# Editing a minibinder against a Propionivibrio excisionase-family protein

Our target is an excisionase-family DNA binding domain-containing protein from Propionivibrio, possibly just one domain of it.

Target sequence: MNDHSCTTSEAADALGICVRTVQLWVEQGRLRAWKTPGGHRRILRSSVDEQLRAREEACGAPAESFGVLIVEDDEVLRQMLVSKLKGISPKIELRVAGNGVEGLIKFGERPPQVLITDLIMPGLDGFHMLNTLVSSTQNRPLQIIAVTGLDDEEIVRNGGVPEGVVVFHKPIQASLLVSLVRAYYDGWHVRRVPPG

Starting binder: SESEELRRFFKEFRKRYRRMKREFERRGFNIEEDDERLELYEEALKFMIKRGGKEAKKARKILEFLKSLSPEERFKFARGLKFFLQGLQ

Structure prediction before any mutation:
């Protein structure tokens, strides 16, 4: 309804900073805000947009990149995947997480275009997360790849994986996984760079 | 097996999370705010710790890790929780 303002949480989300920092920026005059009768702050959306524009201009880089997030607690497998995926393109942003909490931190910071994740690990029930992500319209990865030590019986017992999720059982054929990611990168890259 | 232990952990976590969620809503908290969602997540872990048992050890490890996070990391985790917890209604 009111497109002229947003909550502190919405401003923090848009700016990639925490709510406390949003409040500091309001106090510093970098964001314009007022309080509702309920005590919540409303941030003027144009001031958020100004900060985003200024940051993009200072960086001189595109606003989007092709992100791959690898959530895997096995360090050897994680480093092997990083090494092989680096060879696709220097324009791919690779991020890693060694546990589920770290994975959610990195997803919350910047949802990836490709999520490579185990299905269950401490801090993350991947079965529930994947069901939520595939139904999402805004932050859904282009592709979700599960790399798991669970066998098919264990996967079925946990309710299965959603349609569209590609499952690689450990030990994986890394060349196949890399080829799949390359295909998604190539498809994404072509769409974002207009011909001519 | 470790996958069975994690399944039991998440079953218990969902049970405590749903109970705490009803309590927060009864008190008028808006659990769709990132800060309230994170607090609810942490309270569910604390409840599991109070009950004890095998699941309490995993809950304690997660809670200790969360307490070590910077304010920026806590915010990012709270945002990530949105994508994990929406299905636990």
């Amino acid at each position: 309804m009111n497109d002229h303002s947003c909550t502190t949480s919405e401003a923090a989300d848009a700016l990639g900073i925490c709510v406390r920092t949003v409040q500091l920026w309001v106090e510093q005059g970098r964001l314009r805000a007022w309080k509702t009768p309920g005590g919540h702050r409303r941030i003027l959306r144009s001031s958020v947009d100004e900060q985003l524009r200024a940051r993009e201009e200072a960086c001189g880089a595109p606003a989007e990149s092709f992100g791959v997030l690898i959530v895997e607690d096995d360090e050897v497998l994680r480093q092997m995947l990083v090494s092989k995926l680096k060879g696709i393109s220097p324009k791919i942003e690779l991020r890693v997480a060694g546990n589920g909490v770290e994975g959610l931190i990195k997803f919350g910071e910047r949802p990836p275009q490709v999520l490579i994740t185990d299905l269950i690990m401490p801090g993350l029930d991947g079965f529930h997360m994947l069901n939520t992500l595939v139904s999402s319209t805004q932050n859904r990865p282009l592709q979700i790849i599960a790399v798991t030590g669970l066998d098919d019986e264990e996967i079925v017992r946990n309710g299965g994986v959603p349609e569209g999720v590609v499952v690689f059982h450990k030990p994986i054929q890394a060349s196949l996984l890399v080829s799949l990611v390359r295909a998604y990168y190539d498809g994404w890259h072509v769409r974002r760079v207009p011909p001519g | 097996s470790e996958s069975e232990e994690l399944r039991r952990f998440f079953k218990e976590f969902r049970k405590r999370y749903r109970r705490m969620k009803r309590e927060f809503e009864r008190r008028g908290f808006n659990i769709e705010e990132d800060d309230e969602r994170l607090e609810l997540y942490e309270e569910a872990l604390k409840f599991m710790i109070k009950r004890g048992g095998k699941e309490a050890k995993k809950a304690r490890k997660i809670l200790e890790f969360l307490k070590s996070l910077s304010p920026e990391e806590r915010f990012k985790f709270a945002r990530g929780l949105k994508f994990f917890l929406q299905g636990l209604q």

All structures and binding effects here are computed estimates that only experiments could confirm.

## Step 1: E72I, F77Y, R79Q, F84T

These four binder edits lower predicted affinity, so the starting design remains our reference. Originally, F77 rests against target V101, L104 and I105, R79 against target G108, and F84 against target L104, D125 and H128. E72 has no lasting contact. The variant has no reliable pose, and losing the ring at 84 is just one plausible cause.

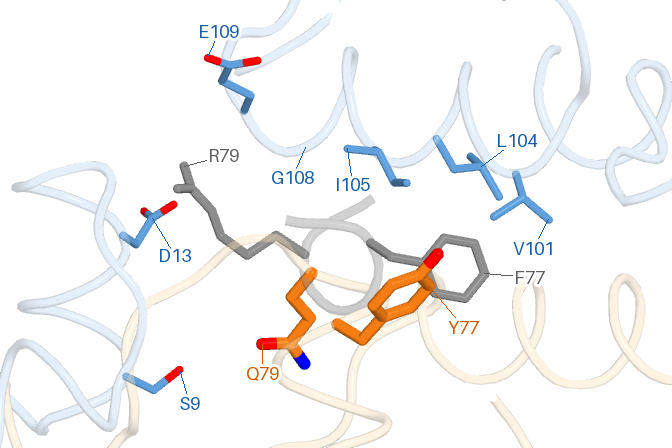
R79Q and F77Y, overlaid on the earlier pose near target V101, L104, I105 and G108, with old side chains gray, new ones orange and target residues blue. Here and below, any dashes link polar atoms that lie close in one sampled model; the text follows the consensus of the predictions, so the two can differ.

## Step 2: K76N, F77Y, G87N

The calculation disfavors this set, and we keep the reference. K76 lies against target I105 and forms a salt bridge with target E109, while G87 only grazes target T132. Asparagine at 76 gives up both reach and charge, and tyrosine at 77 adds a hydroxyl near greasy side chains. Either might hurt, but the model cannot place the variant convincingly.

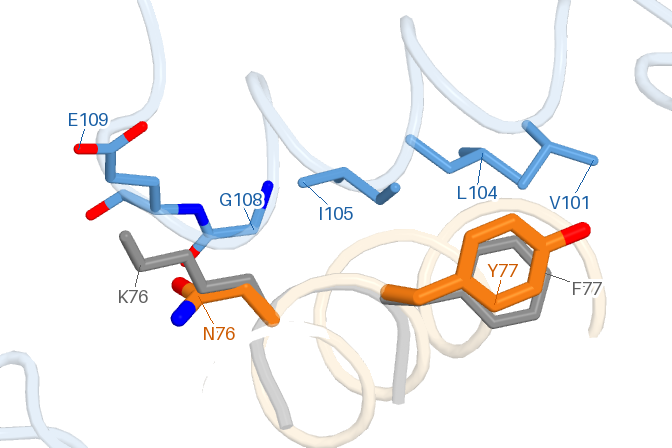
K76N and F77Y, overlaid on the earlier pose near target V101, L104, I105 and E109.

## Step 3: L66F, E72L, R79Q

By the model, this variant is less likely to bind, so we drop it. L66 just brushes target V101, and a ring could crowd that spot. Glutamine also removes the charge of R79, beside target G108. With no dependable pose, we cannot separate these possibilities.

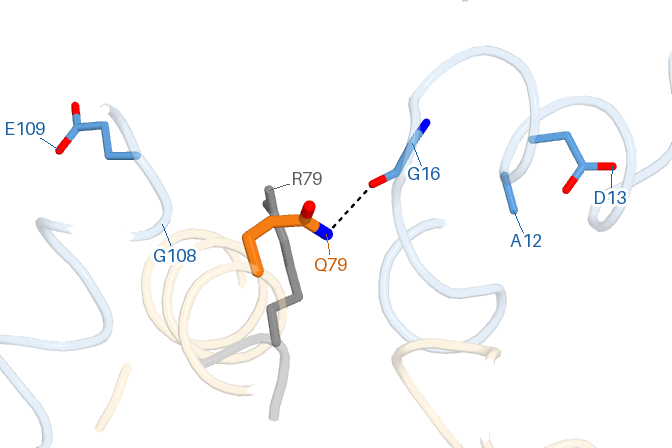
R79Q, with target A12, D13, G108 and E109.

## Step 4: E4R, D34S, E72L, F75L

Predicted affinity falls, and the reference stands. None of the four original residues touches the target consistently, yet the variant's placement becomes uncertain. The contacts don't explain this result.

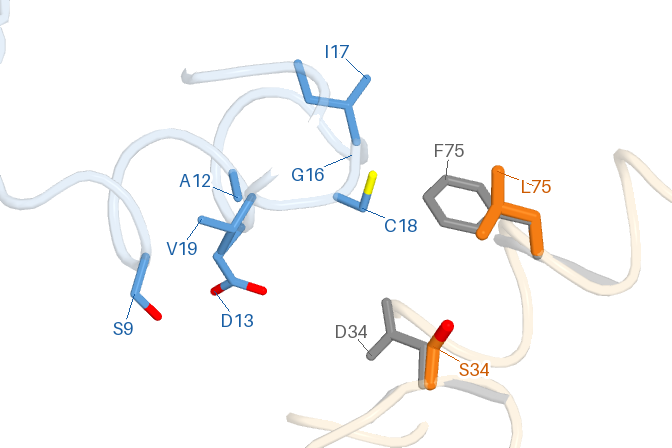
F75L and D34S, with target S9, A12, D13 and I17.

## Step 5: E33V, D34R, F65H

This trio is disfavored by the calculation and set aside. Only F65 has a steady contact, with target V101. Histidine may cover that valine less well, but no trustworthy pose emerges to check the idea.

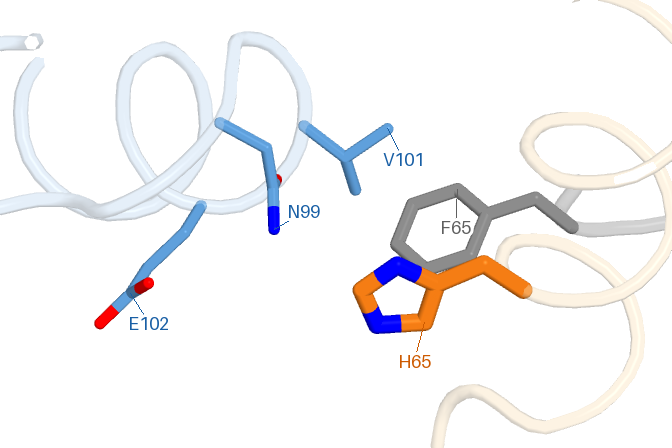
F65H, with target N99, V101 and E102.

## Step 6: E2R, F10L, F65Q, K76Y

Predicted affinity is higher, and this becomes the reference. The binder shifts its pose. Y76 gives up lysine's salt bridge but lies across target I105, G108 and E109, suggesting that a broad ring suits this helix surface. Q65 keeps the contact with target V101, so that contact does not need a ring. Position 2 stays clear of the target.

Notice what is lost, though. F10 touched target I120, G123, L124 and D125, whereas L10 holds no steady contact. Binder L6 leaves target M121 and P122, and binder R14 loses its salt bridge to target D125. The gain belongs to the set, and we cannot assume every edit helps.

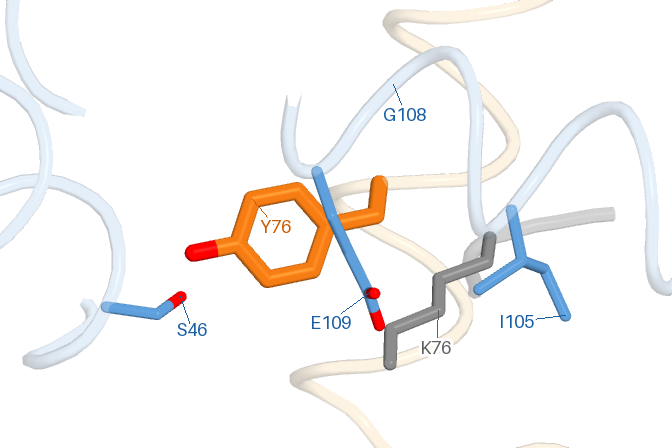
K76Y, with target I105, G108 and E109.

## Step 7: I62L, R79E, F84W

This variant is far less likely to bind, by the model, and we discard it. In our new reference, I62 touches target G123, and R79 hydrogen-bonds to the backbone of target G108. F84 nestles among target L124, H128, M129 and T132. Glutamate cannot donate arginine's hydrogen bond, and tryptophan may be too bulky, though no credible pose tests either explanation.

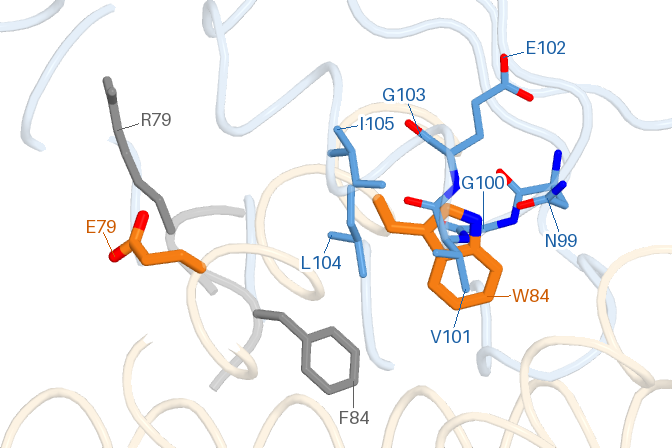
R79E and F84W, overlaid on the earlier pose near target V101, L104 and I105.

## Step 8: E32I, P71F, F75M, Q86H

The calculation prefers the reference to these edits. Binder E32 and P71 have no lasting contacts, F75 leans on target R32, and Q86 skims target T132, S136 and Q138. Losing a ring against arginine, or a proline that shapes the backbone, could matter. The variant's position is unresolved.

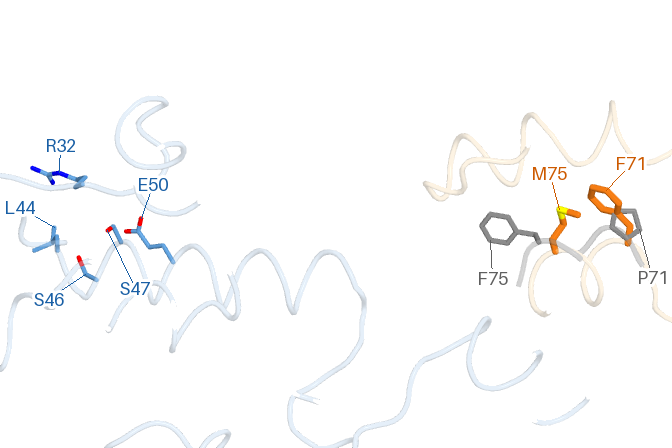
F75M and P71F, with target R32, L44 and S46.

## Step 9: R79I, G80R, L81M

Predicted affinity drops sharply, so nothing carries forward. Isoleucine cannot make R79's hydrogen bond to target G108. G80 lightly touches target L104 and G108, and L81 rests on that same leucine. Arginine at 80 may simply not fit between the helices, which could explain why the model finds no firm pose.

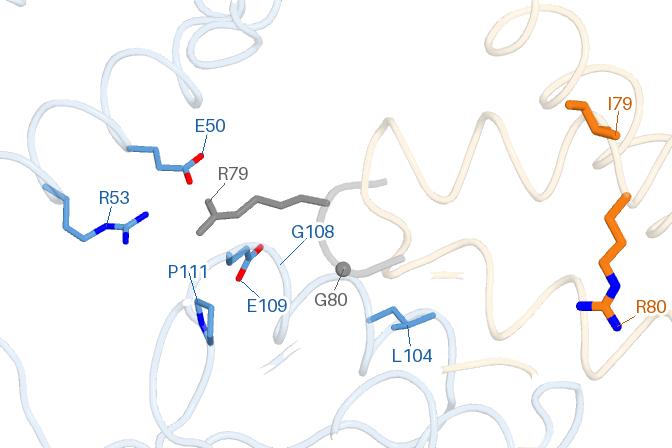
R79I and G80R, overlaid on the earlier pose near target L104, G108 and E109.

## Step 10: R7L, F77L, L88R

The model rates this variant less likely to bind, and the reference stays. R7 contacts target H128, which L88 only grazes. F77 spans target V101, L104 and I105. Leucine is still hydrophobic but may cover too little of that patch, although we have no reliable pose to show it.

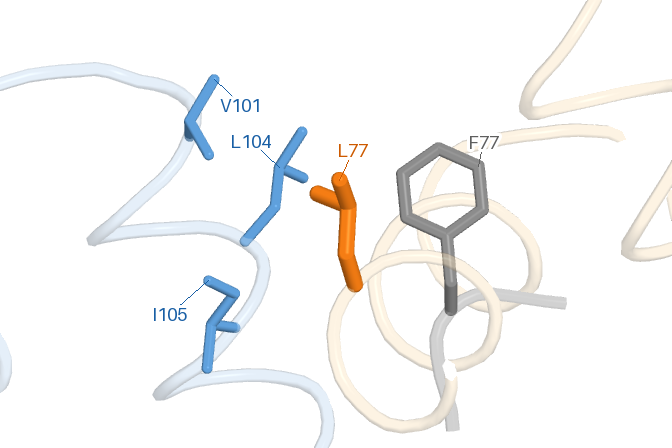
F77L, with target V101, L104 and I105.

## Step 11: S3R, I62K, R79N, G87R

These edits are disfavored, and we leave them behind. S3 hydrogen-bonds to target D125, I62 sits on target G123, and G87 is near target T132. All three become long, positive residues that may crowd the interface, while asparagine may not reach R79's partner, target G108. No convincing arrangement emerges.

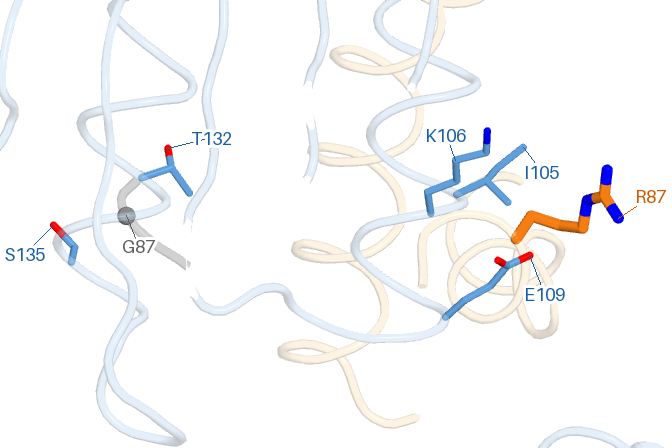
G87R, overlaid on the earlier pose near target T132 and S135.

## Step 12: R7N, E73W, R79I, F84V

Predicted affinity is much lower, with the reference unchanged. The edits shorten R7 beside target H128, enlarge E73 near target I105 and remove R79's hydrogen-bonding group. Valine also probably underfills F84's place by target L124 and M129. The variant cannot be placed with confidence, so blame remains unassigned.

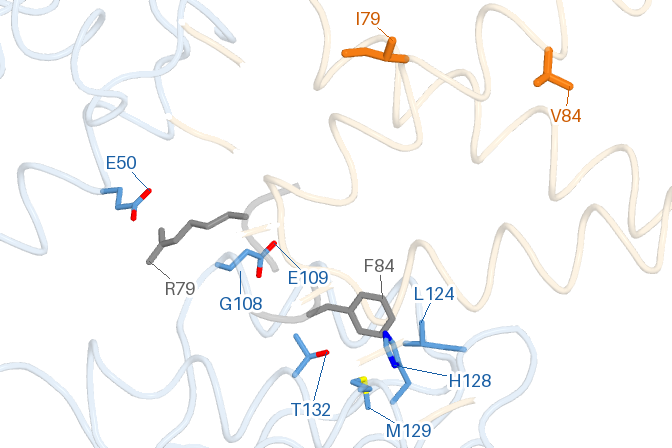
R79I and F84V, overlaid on the earlier pose near target G108, L124, H128 and M129.

## Step 13: M20L, E42V, F84Y

The calculation favors this set, and we adopt it as the reference. Positions 20 and 42 have no steady target contact before or after. As the pose shifts, the ring at 84 moves from target L124, H128, M129 and T132 to target L104, L124 and D125, giving up a backbone hydrogen bond to T132. Binder L6 regains target M121 and P122, and L10 gains target L124.

Threonine, valine and tryptophan at 84 all appeared in disfavored sets. A single six-membered ring may be the best fit, although no variant isolates it.

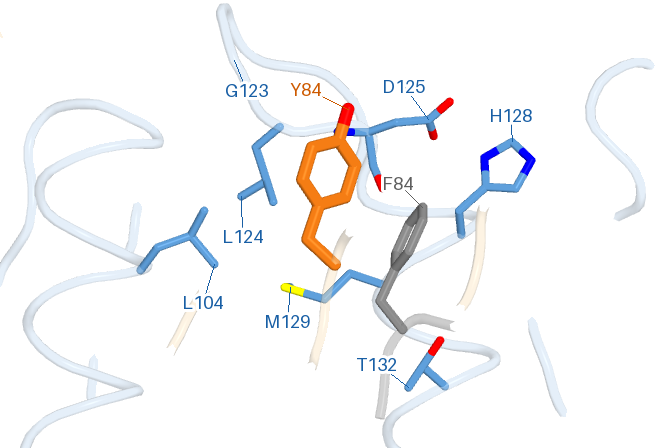
F84Y, with target L104, L124, D125 and H128.

## Step 14: D34G, F77D, G80L

By the model, binding becomes far less likely, so we retain the reference. Removing binder D34 should ease repulsion from target D13. But aspartate at 77 puts a charge against target V101, L104 and I105, and leucine at 80 adds bulk beside target G108. Those costs plausibly dominate, though the pose is too uncertain to tell.

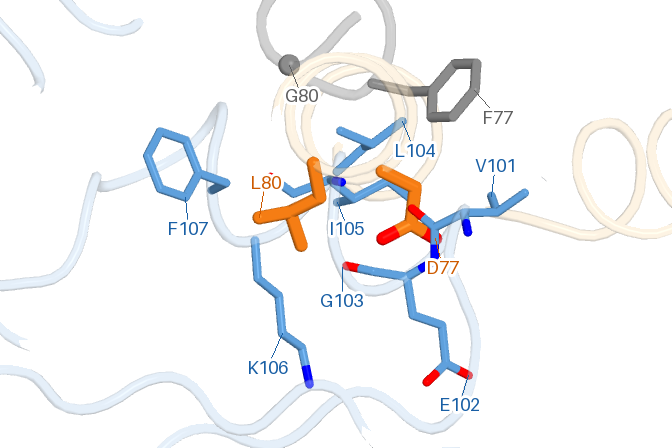
F77D and G80L, overlaid on the earlier pose near target V101, L104 and I105.

## Step 15: L10Y, E33R, F83V

Predicted affinity is much higher, making this the reference. Y10 keeps leucine's contacts with target L124 and D125 and adds hydrogen bonds to the backbone of target M121, G123 and L124. A ring tipped with a hydroxyl suits a loop with exposed backbone, so this is a likely contributor, though it is not tested alone.

V83 retains phenylalanine's neighbors, target F107, L133 and N139, and position 33 stays out of contact. Elsewhere, binder Y84 gains target M129, while binder R14 loses a hydrogen bond to target H128.

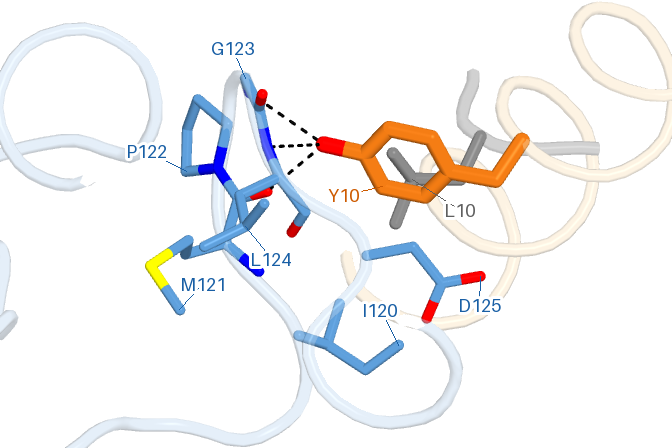
L10Y, with target M121, G123, L124 and D125.

## What the predictions favor

The step 15 design is our best overall, with a confidently modelled interface and far higher predicted affinity than the start. It carries E2R, F10Y, M20L, E33R, E42V, F65Q, K76Y, F83V and F84Y.

Final binder: SRSEELRRFYKEFRKRYRRLKREFERRGFNIERDDERLELYVEALKFMIKRGGKEAKKARKILEQLKSLSPEERFYFARGLKVYLQGLQ

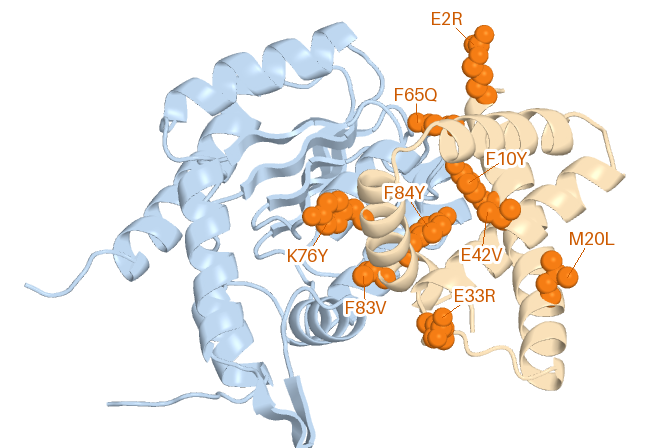
The final complex, with the target pale blue, the binder pale orange and side chains that differ from the start as orange spheres.

So what does this target want? Along its loop from I120 to D125, the predictions favor a hydrophobic binder L6, a tyrosine at 10 that bonds to backbone, and a positive R14 paired with target D125. Binder Y84 links that loop to target L104, H128 and M129, and now hydrogen-bonds to the backbone of target D125.

Along the target helix from V101 to E109, they favor rings at binder 76 and 77, a small residue at 80, and R79 bonding to target G108. Binder Q65 covers target V101 while hydrogen-bonding to target N99. At binder 83, a modest hydrophobic side chain appears sufficient.

The predictions argue against replacing F77 or R79, enlarging G80, and shrinking or greatly enlarging the ring at 84. Because the edits always come in groups, these are inferred preferences rather than proven effects of single residues.